# A nanobody against a secretion system C-terminal sorting domain

The target is a bacterial secretion system C-terminal sorting domain-containing protein, possibly just one domain of it.

Target sequence: MPSLFKSGQNYPNPFNPSTKIQYRIPNSGYVTLKIYDVLGEEVAALVNKEQAPGTYEINFNASNLTSGIYFYQLKSGNNIQVKKMMLLK

Starting nanobody, numbered sequentially along the chain: EVQLVESGGGLVQPGGSLRLSCAASGRTSGTYENGWFRQAPGKGRELVASISWSGGDPYYPDSVEGRFTISRDNAKRMVYLQMNSLRAEDTAVYYCAALGISRDEDLKWYWGQGTQVTVSS

Backbone model:
Amino acid sequence: MPSLFKSGQNYPNPFNPSTKIQYRIPNSGYVTLKIYDVLGEEVAALVNKEQAPGTYEINFNASNLTSGIYFYQLKSGNNIQVKKMMLLK
Amino acid sequence: EVQLVESGGGLVQPGGSLRLSCAASGRTSGTYENGWFRQAPGKGRELVASISWSGGDPYYPDSVEGRFTISRDNAKRMVYLQMNSLRAEDTAVYYCAALGISRDEDLKWYWGQGTQVTVSS
């Protein structure tokens, strides 16, 4: 199968205070991976750069955030995916 | 853009139940989550339930866990909040919400106008 644009579910989930997010980029391009709180405010940007095709894994440490749900958005060109994760301190 | 209309609010005694409904219309492409938020006078808006757009993976904060249930009827484009064992501290305006991607590709909540829930003897 050709590589597809895909954001993986974070693991562990729920997490405390660290989790990993895997994602796949099928074509070179500018990639963002941003974290939003439950009210829609951006609280982190884990990826904000040009990336080659491939599968990537990013560690996210939420020690400075409060327990609750968060959303992460992977964007590359016209491709956008959003996932939910739960911080349980 | 998506439009949300809540119904089902009202006055109820402590220990009682209410079911809130939310009808979604308009553009729903790019929607990822539905939620119910509430805001009591002088307080910030807080999430009380959320569910994925596909109808799974519900979330509740501790303050309502075991008492509130969110559900979604995808065919009817409806979101519900069943509220049981209501307490005075549940008194608030309740807002239906949808989390989606705006035309500018920003993630944002779209809000209904709210429905009042009052829990009083």

Nothing here was measured in a lab: structures and outcomes alike are computed predictions.

## CDR3 and the target's strands

The first variant is Tyr59Phe/Leu107Val. The binder's Tyr59, in CDR2, rests on target Ile69 and Met86, while its Leu107, in CDR3, lies against target Tyr36 and Val82. The modelled interface deteriorates, so the starting design remains the incumbent, the best so far. No reliable pose emerges. Valine may be too short here, though the lost tyrosine hydroxyl could also matter.

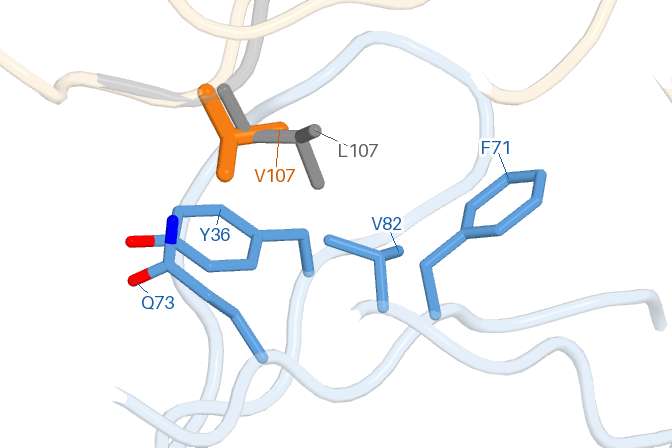
Leu107Val, with the old side chain gray, the new one orange, and target Tyr36, Phe71, Gln73 and Val82 blue. Each close-up shows one of several predicted models, with close polar atoms joined by dashes; the text goes by what most predictions agree on, which may be fewer bonds.

Leu99Met/Glu105Asp alters two CDR3 residues. Leu99 touches target Phe71, and Glu105 contacts target Ile80 and Lys75, forming a salt bridge with the lysine. Predicted binding is essentially unchanged, and the incumbent stays. Met99 and Asp105 preserve those contacts, and Asp105 adds a backbone hydrogen bond to target Gln73. Both substitutions conserve the original chemistry, which may explain the tolerance.

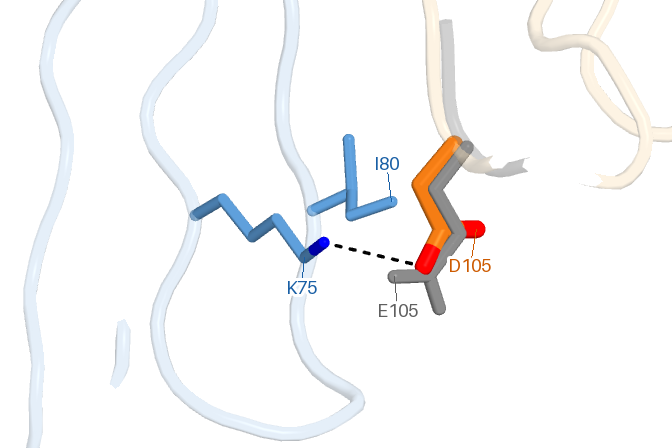
Glu105Asp beside target Lys75 and Ile80.

Ser50Ala/Leu107Glu changes a CDR2 serine that grazes target Ile69 and Lys84, along with the leucine on target Tyr36 and Val82. This variant is expected to be a much weaker binder. It cannot be placed with confidence, but pressing a carboxylate against a largely nonpolar patch is a plausible cost.

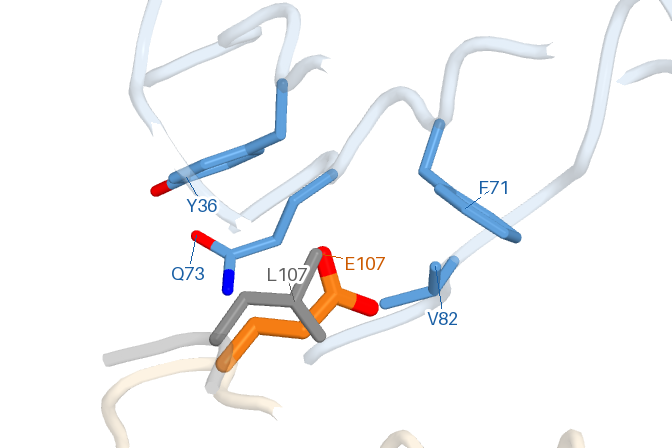
Leu107Glu, laid onto the earlier design's pose, near target Tyr36, Phe71, Gln73 and Val82.

In Leu99Val/Leu107Phe, the leucine on target Phe71 shrinks and the one on target Tyr36 and Val82 grows. The modelled interface deteriorates, and the pose is uncertain. Both replacements are hydrophobic, which suggests that shape matters at one or both sites.

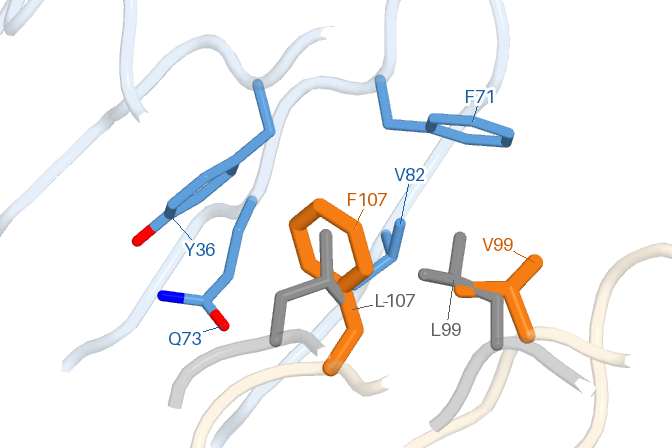
Leu99Val/Leu107Phe with target Tyr36, Phe71, Gln73 and Val82.

Ile101Trp/Leu107Tyr puts aromatic rings in place of CDR3's Ile101, which contacts target Ile80, and Leu107, which contacts target Tyr36 and Val82. A weaker binder is expected. Without a dependable pose, crowding by the rings is only a guess.

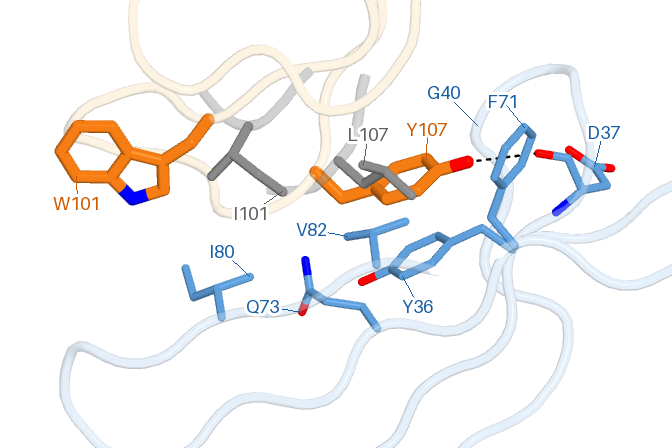
Ile101Trp/Leu107Tyr amid target residues including Tyr36, Phe71, Ile80 and Val82.

## The surface around target Gln73

Glu105Asp/Asp106Arg shortens the binder's salt-bridge partner for target Lys75 and reverses the charge of its CDR3 neighbour, which has no steady target contact. The modelled interface improves, and this variant becomes the incumbent. Asp105 keeps its contacts with target Lys75 and Ile80 and makes the backbone hydrogen bond to Gln73, while Arg106 only brushes target Tyr36, Glu42 and Gln73. An arginine may suit the vicinity of acidic Glu42. Asp105 brought no net gain alongside Met99, which hints at a role for Arg106, but neither mutation is tested alone.

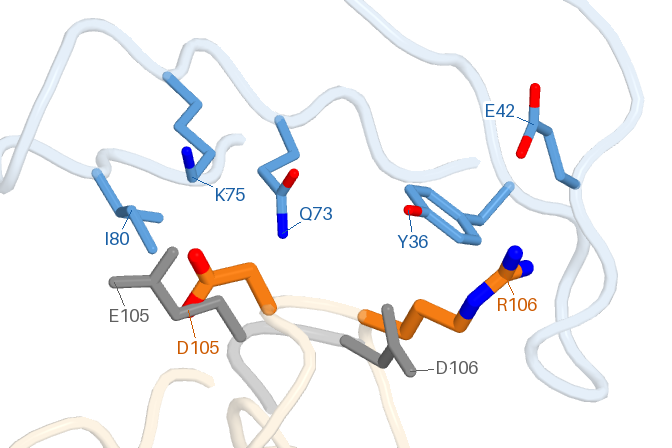
Glu105Asp/Asp106Arg with target Tyr36, Glu42, Gln73, Lys75 and Ile80.

Next comes Leu99Asn/Leu107Ile. In the new incumbent, both leucines touch target Phe71, and Leu107 still meets target Tyr36 and Val82. The modelled interface deteriorates sharply. Asn99 scarcely reaches Phe71, and Ile107 keeps only Tyr36 and Val82. Although binder Trp109 gains contact with target Val38, that apparently cannot offset the reduced cover on the Phe71 ring.

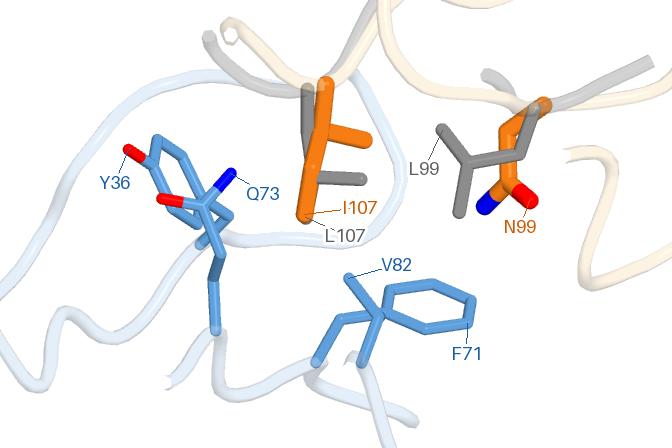
Leu99Asn/Leu107Ile around target Tyr36, Phe71, Gln73 and Val82.

Glu33Gln/Leu107Met pairs a change at that same Leu107 with one in CDR1, where Glu33 lies on target Phe71 and forms a salt bridge with target Lys84. The result is expected to be a far weaker binder. Gln33 stays on Phe71 but offers Lys84 only a hydrogen bond, and Met107 trades Phe71 for target Gln73. Binder Asp105 loses its packing and its backbone hydrogen bond. New contacts from binder Tyr32 to target Ile80 and from binder Ser50 to Lys84 seem insufficient to repay the lost charge pair and the disturbed CDR3.

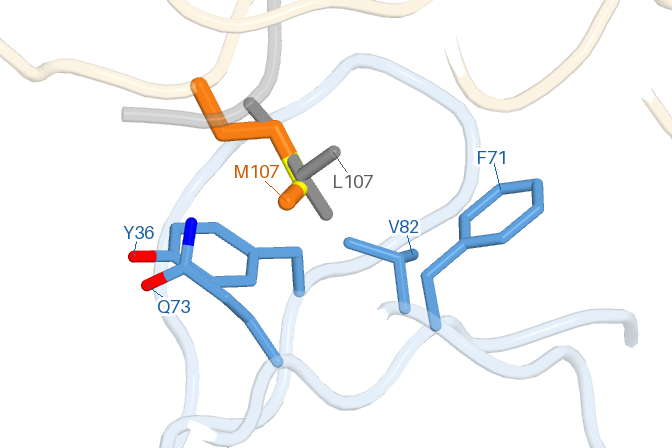
Leu107Met with target Tyr36, Phe71, Gln73 and Val82.

Ile101Asn/Ser102Asp replaces the CDR3 isoleucine on target Ile80 and an adjacent serine with no lasting contact. This variant is expected to be a stronger binder and takes over as incumbent. Asn101 still meets Ile80 and adds a hydrogen bond to target Gln73, so a small amide appears to suit this partly polar spot. Asp102 makes no steady contact, though an indirect contribution remains possible.

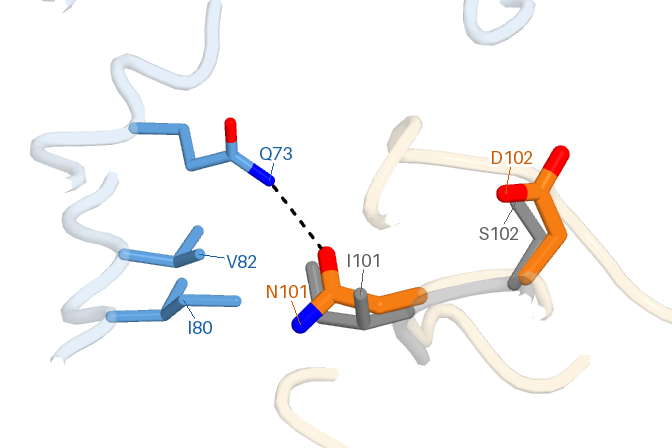
Ile101Asn/Ser102Asp near target Gln73, Ile80 and Val82.

## The patch at target Ile69, Lys84 and Met86

Glu33Val/Tyr59Val substitutes valines for the glutamate paired with target Lys84 and the tyrosine on target Ile69 and Met86. The modelled interface deteriorates greatly. No convincing pose is found, but valine can supply neither the charge nor the broad ring, and either loss could be responsible.

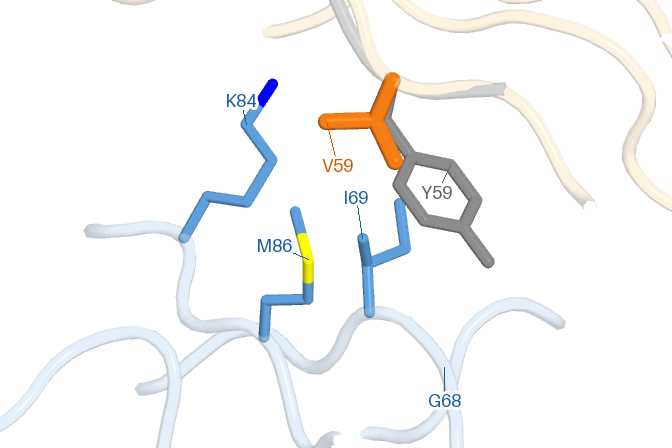
Tyr59Val, laid onto the earlier design's pose, with target Gly68, Ile69, Lys84 and Met86.

Tyr32Lys/Tyr59Phe changes two binder tyrosines, one in CDR1 on target Val82 and the other on target Ile69 and Met86. The variant is expected to be a weaker binder. Both new residues keep those contacts, while target Lys84 exchanges a backbone hydrogen bond with binder Asp57 for a hydrogen bond with binder Ser52. These contacts do not clearly explain the decline, though an added positive charge may be unwelcome on a face that already bears lysines.

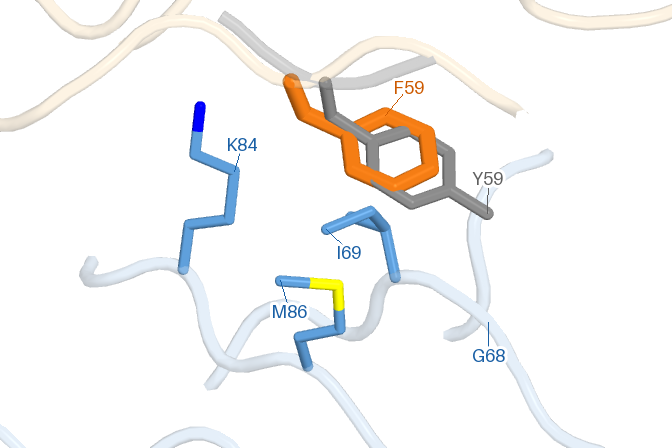
Tyr59Phe beside target Gly68, Ile69, Lys84 and Met86.

Ser50Phe/Arg106Lys involves two binder residues with only glancing contacts, Ser50 to target Ile69 and Lys84, and Arg106 to target Tyr36. The modelled interface deteriorates severely, leaving no trustworthy pose. The second mutation conserves charge, so the likelier cause is a phenyl ring lacking room at position 50.

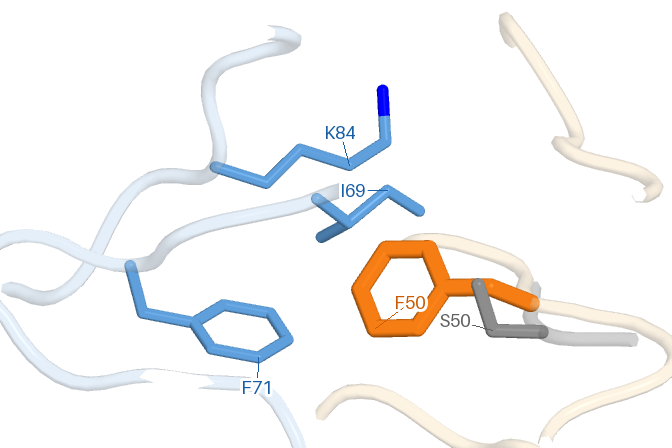
Ser50Phe with target Ile69, Phe71 and Lys84.

Tyr59Arg/Leu107Lys brings positive charges to the sites facing target Ile69 and Met86, and target Tyr36, Phe71 and Val82. A much weaker binder is expected. The nanobody adopts a different pose, with Arg59 on target Pro14, Met86 and Leu88, and Lys107 making no steady contact. The original hydrophobic patches probably accommodate these charges poorly.

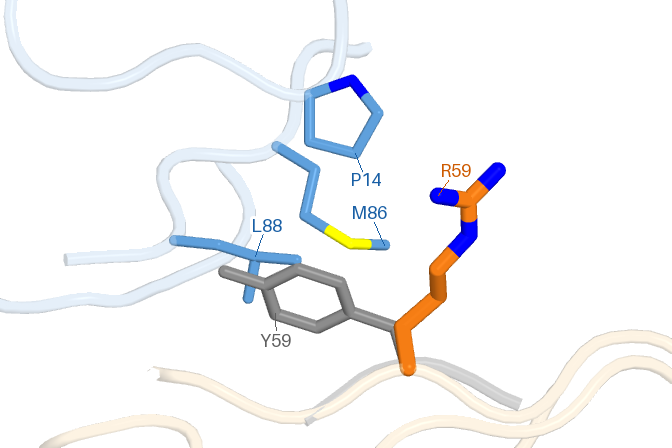
Tyr59Arg, with the old binder laid onto the new pose, near target Pro14, Met86 and Leu88.

## CDR2 and CDR3 near the target's lysines

Asp105Gln/Leu107Lys neutralizes the aspartate that engages target Gln73, Lys75 and Ile80, and again replaces the leucine on target Tyr36, Phe71 and Val82. The modelled interface deteriorates steeply. The binder's placement is unresolved, but the variant plausibly forfeits both a salt bridge and a nonpolar anchor.

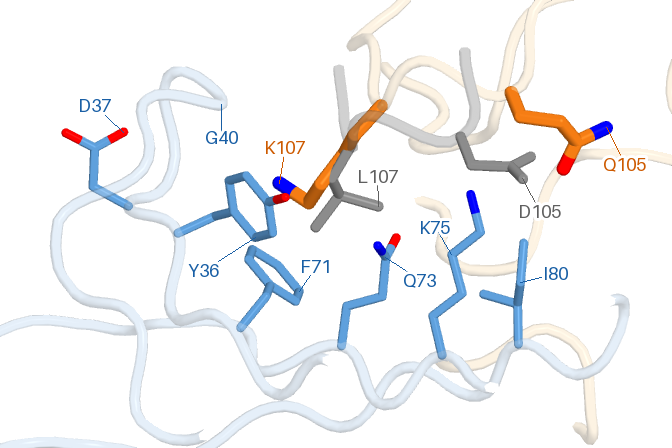
Asp105Gln/Leu107Lys among target residues including Tyr36, Phe71, Lys75 and Ile80.

Tyr59Met/Leu107Asn swaps the ring on target Ile69 and Met86 for a flexible chain, and the leucine on target Tyr36, Phe71 and Val82 for an amide. It is expected to be a far weaker binder and yields no reliable pose. Poorer hydrophobic packing at either site would fit that result.

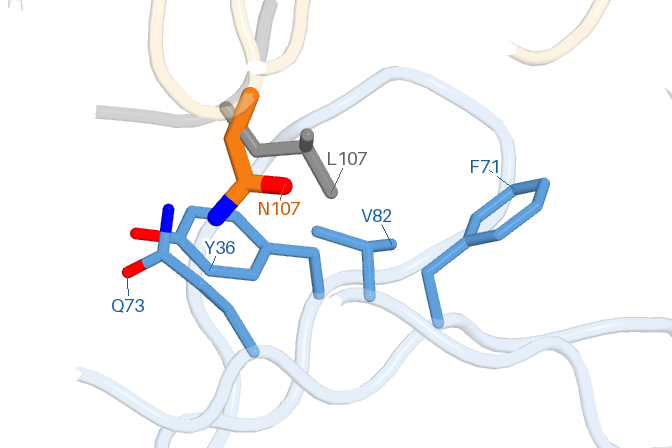
Leu107Asn, laid onto the earlier design's pose, with target Tyr36, Phe71, Gln73 and Val82.

Asp57Thr/Asp105Asn removes two binder acids. Asp57, in CDR2, has a backbone hydrogen bond to target Lys84, and Asp105 has its salt bridge with target Lys75. The modelled interface deteriorates. Thr57 hardly meets Lys84, while Asn105 retains the packing and the bond to target Gln73 but loses the salt bridge. Negative charge near these lysines therefore seems useful.

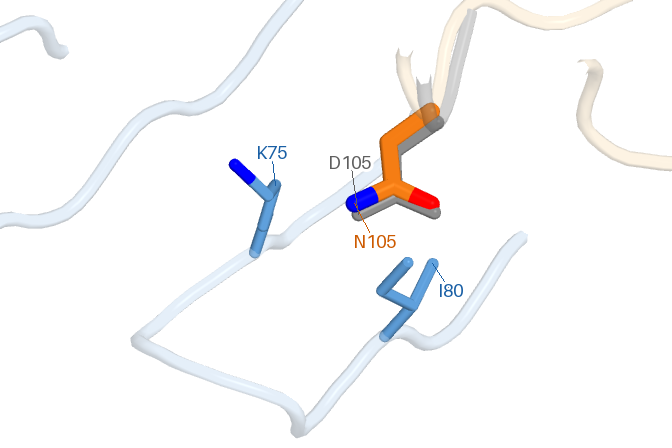
Asp105Asn beside target Lys75 and Ile80.

Trp53Asp/Gly55Asp introduces acids at two CDR2 positions that have no steady target contact. The variant is expected to be a stronger binder and becomes the incumbent. Neither aspartate settles against the target, but binder Ser52 gains a hydrogen bond to target Lys84, and binder Asp57 now forms a salt bridge with it. The effect is presumably indirect, through loop shape or longer-range attraction to the lysine.

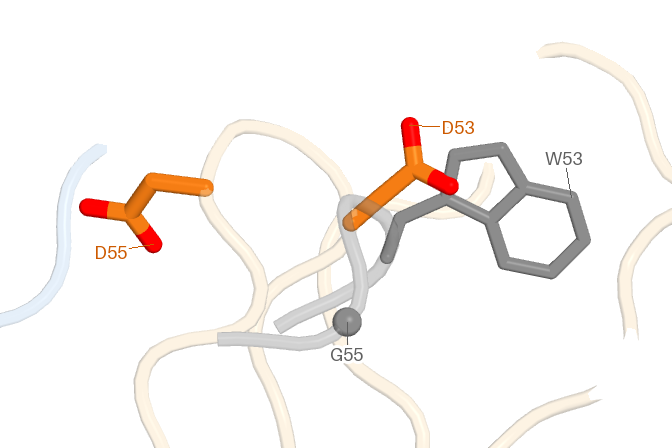
Trp53Asp/Gly55Asp, with no target residue close enough to be drawn.

## What this target wants

The best design overall carries Trp53Asp/Gly55Asp/Ile101Asn/Ser102Asp/Glu105Asp/Asp106Arg. It is expected to be a much stronger binder than the starting nanobody, although confidence in its modelled interface is only moderate.

Final sequence: EVQLVESGGGLVQPGGSLRLSCAASGRTSGTYENGWFRQAPGKGRELVASISDSDGDPYYPDSVEGRFTISRDNAKRMVYLQMNSLRAEDTAVYYCAALGNDRDDRLKWYWGQGTQVTVSS

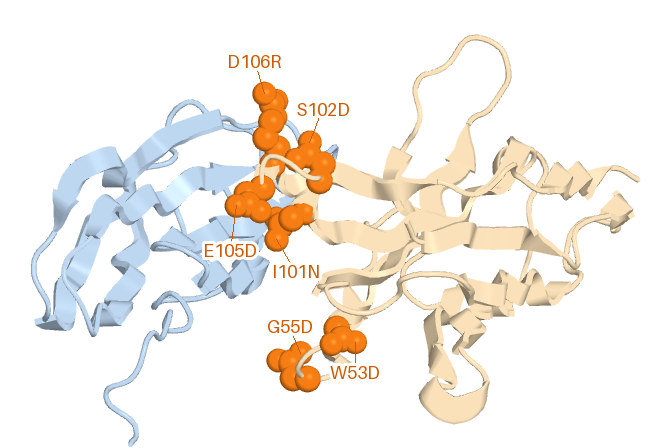
The whole final complex, with the target pale blue, the binder pale orange and side chains that differ from the start as orange spheres.

The predictions favor a closely fitted hydrophobic centre. Binder Leu107 covers target Tyr36, Phe71 and Val82, and every variant replacing it fares worse, though always with a second mutation present. Binder position 99 appears to want leucine or methionine on Phe71. The tyrosines at binder positions 32 and 59 are best kept on target Val82 and on Ile69 and Met86, respectively. Binder Phe37, Leu47 and Trp109, never mutated, cover target Val38 and Leu39 between them, and Trp109 also hydrogen-bonds to the Val38 backbone.

Around that centre, the predictions favor acids and small polar groups: binder Glu33, Asp57 and Ser52 for target Lys84, binder Asp105 for target Lys75, and binder Asn101 for target Gln73. Extra acids in CDR2 and arginine at binder position 106 accompany predicted gains without making firm contacts themselves. The changes to avoid are charges on the hydrophobic patches, bulky rings at binder positions 50, 101 and 107, and loss of the acids facing the target's lysines.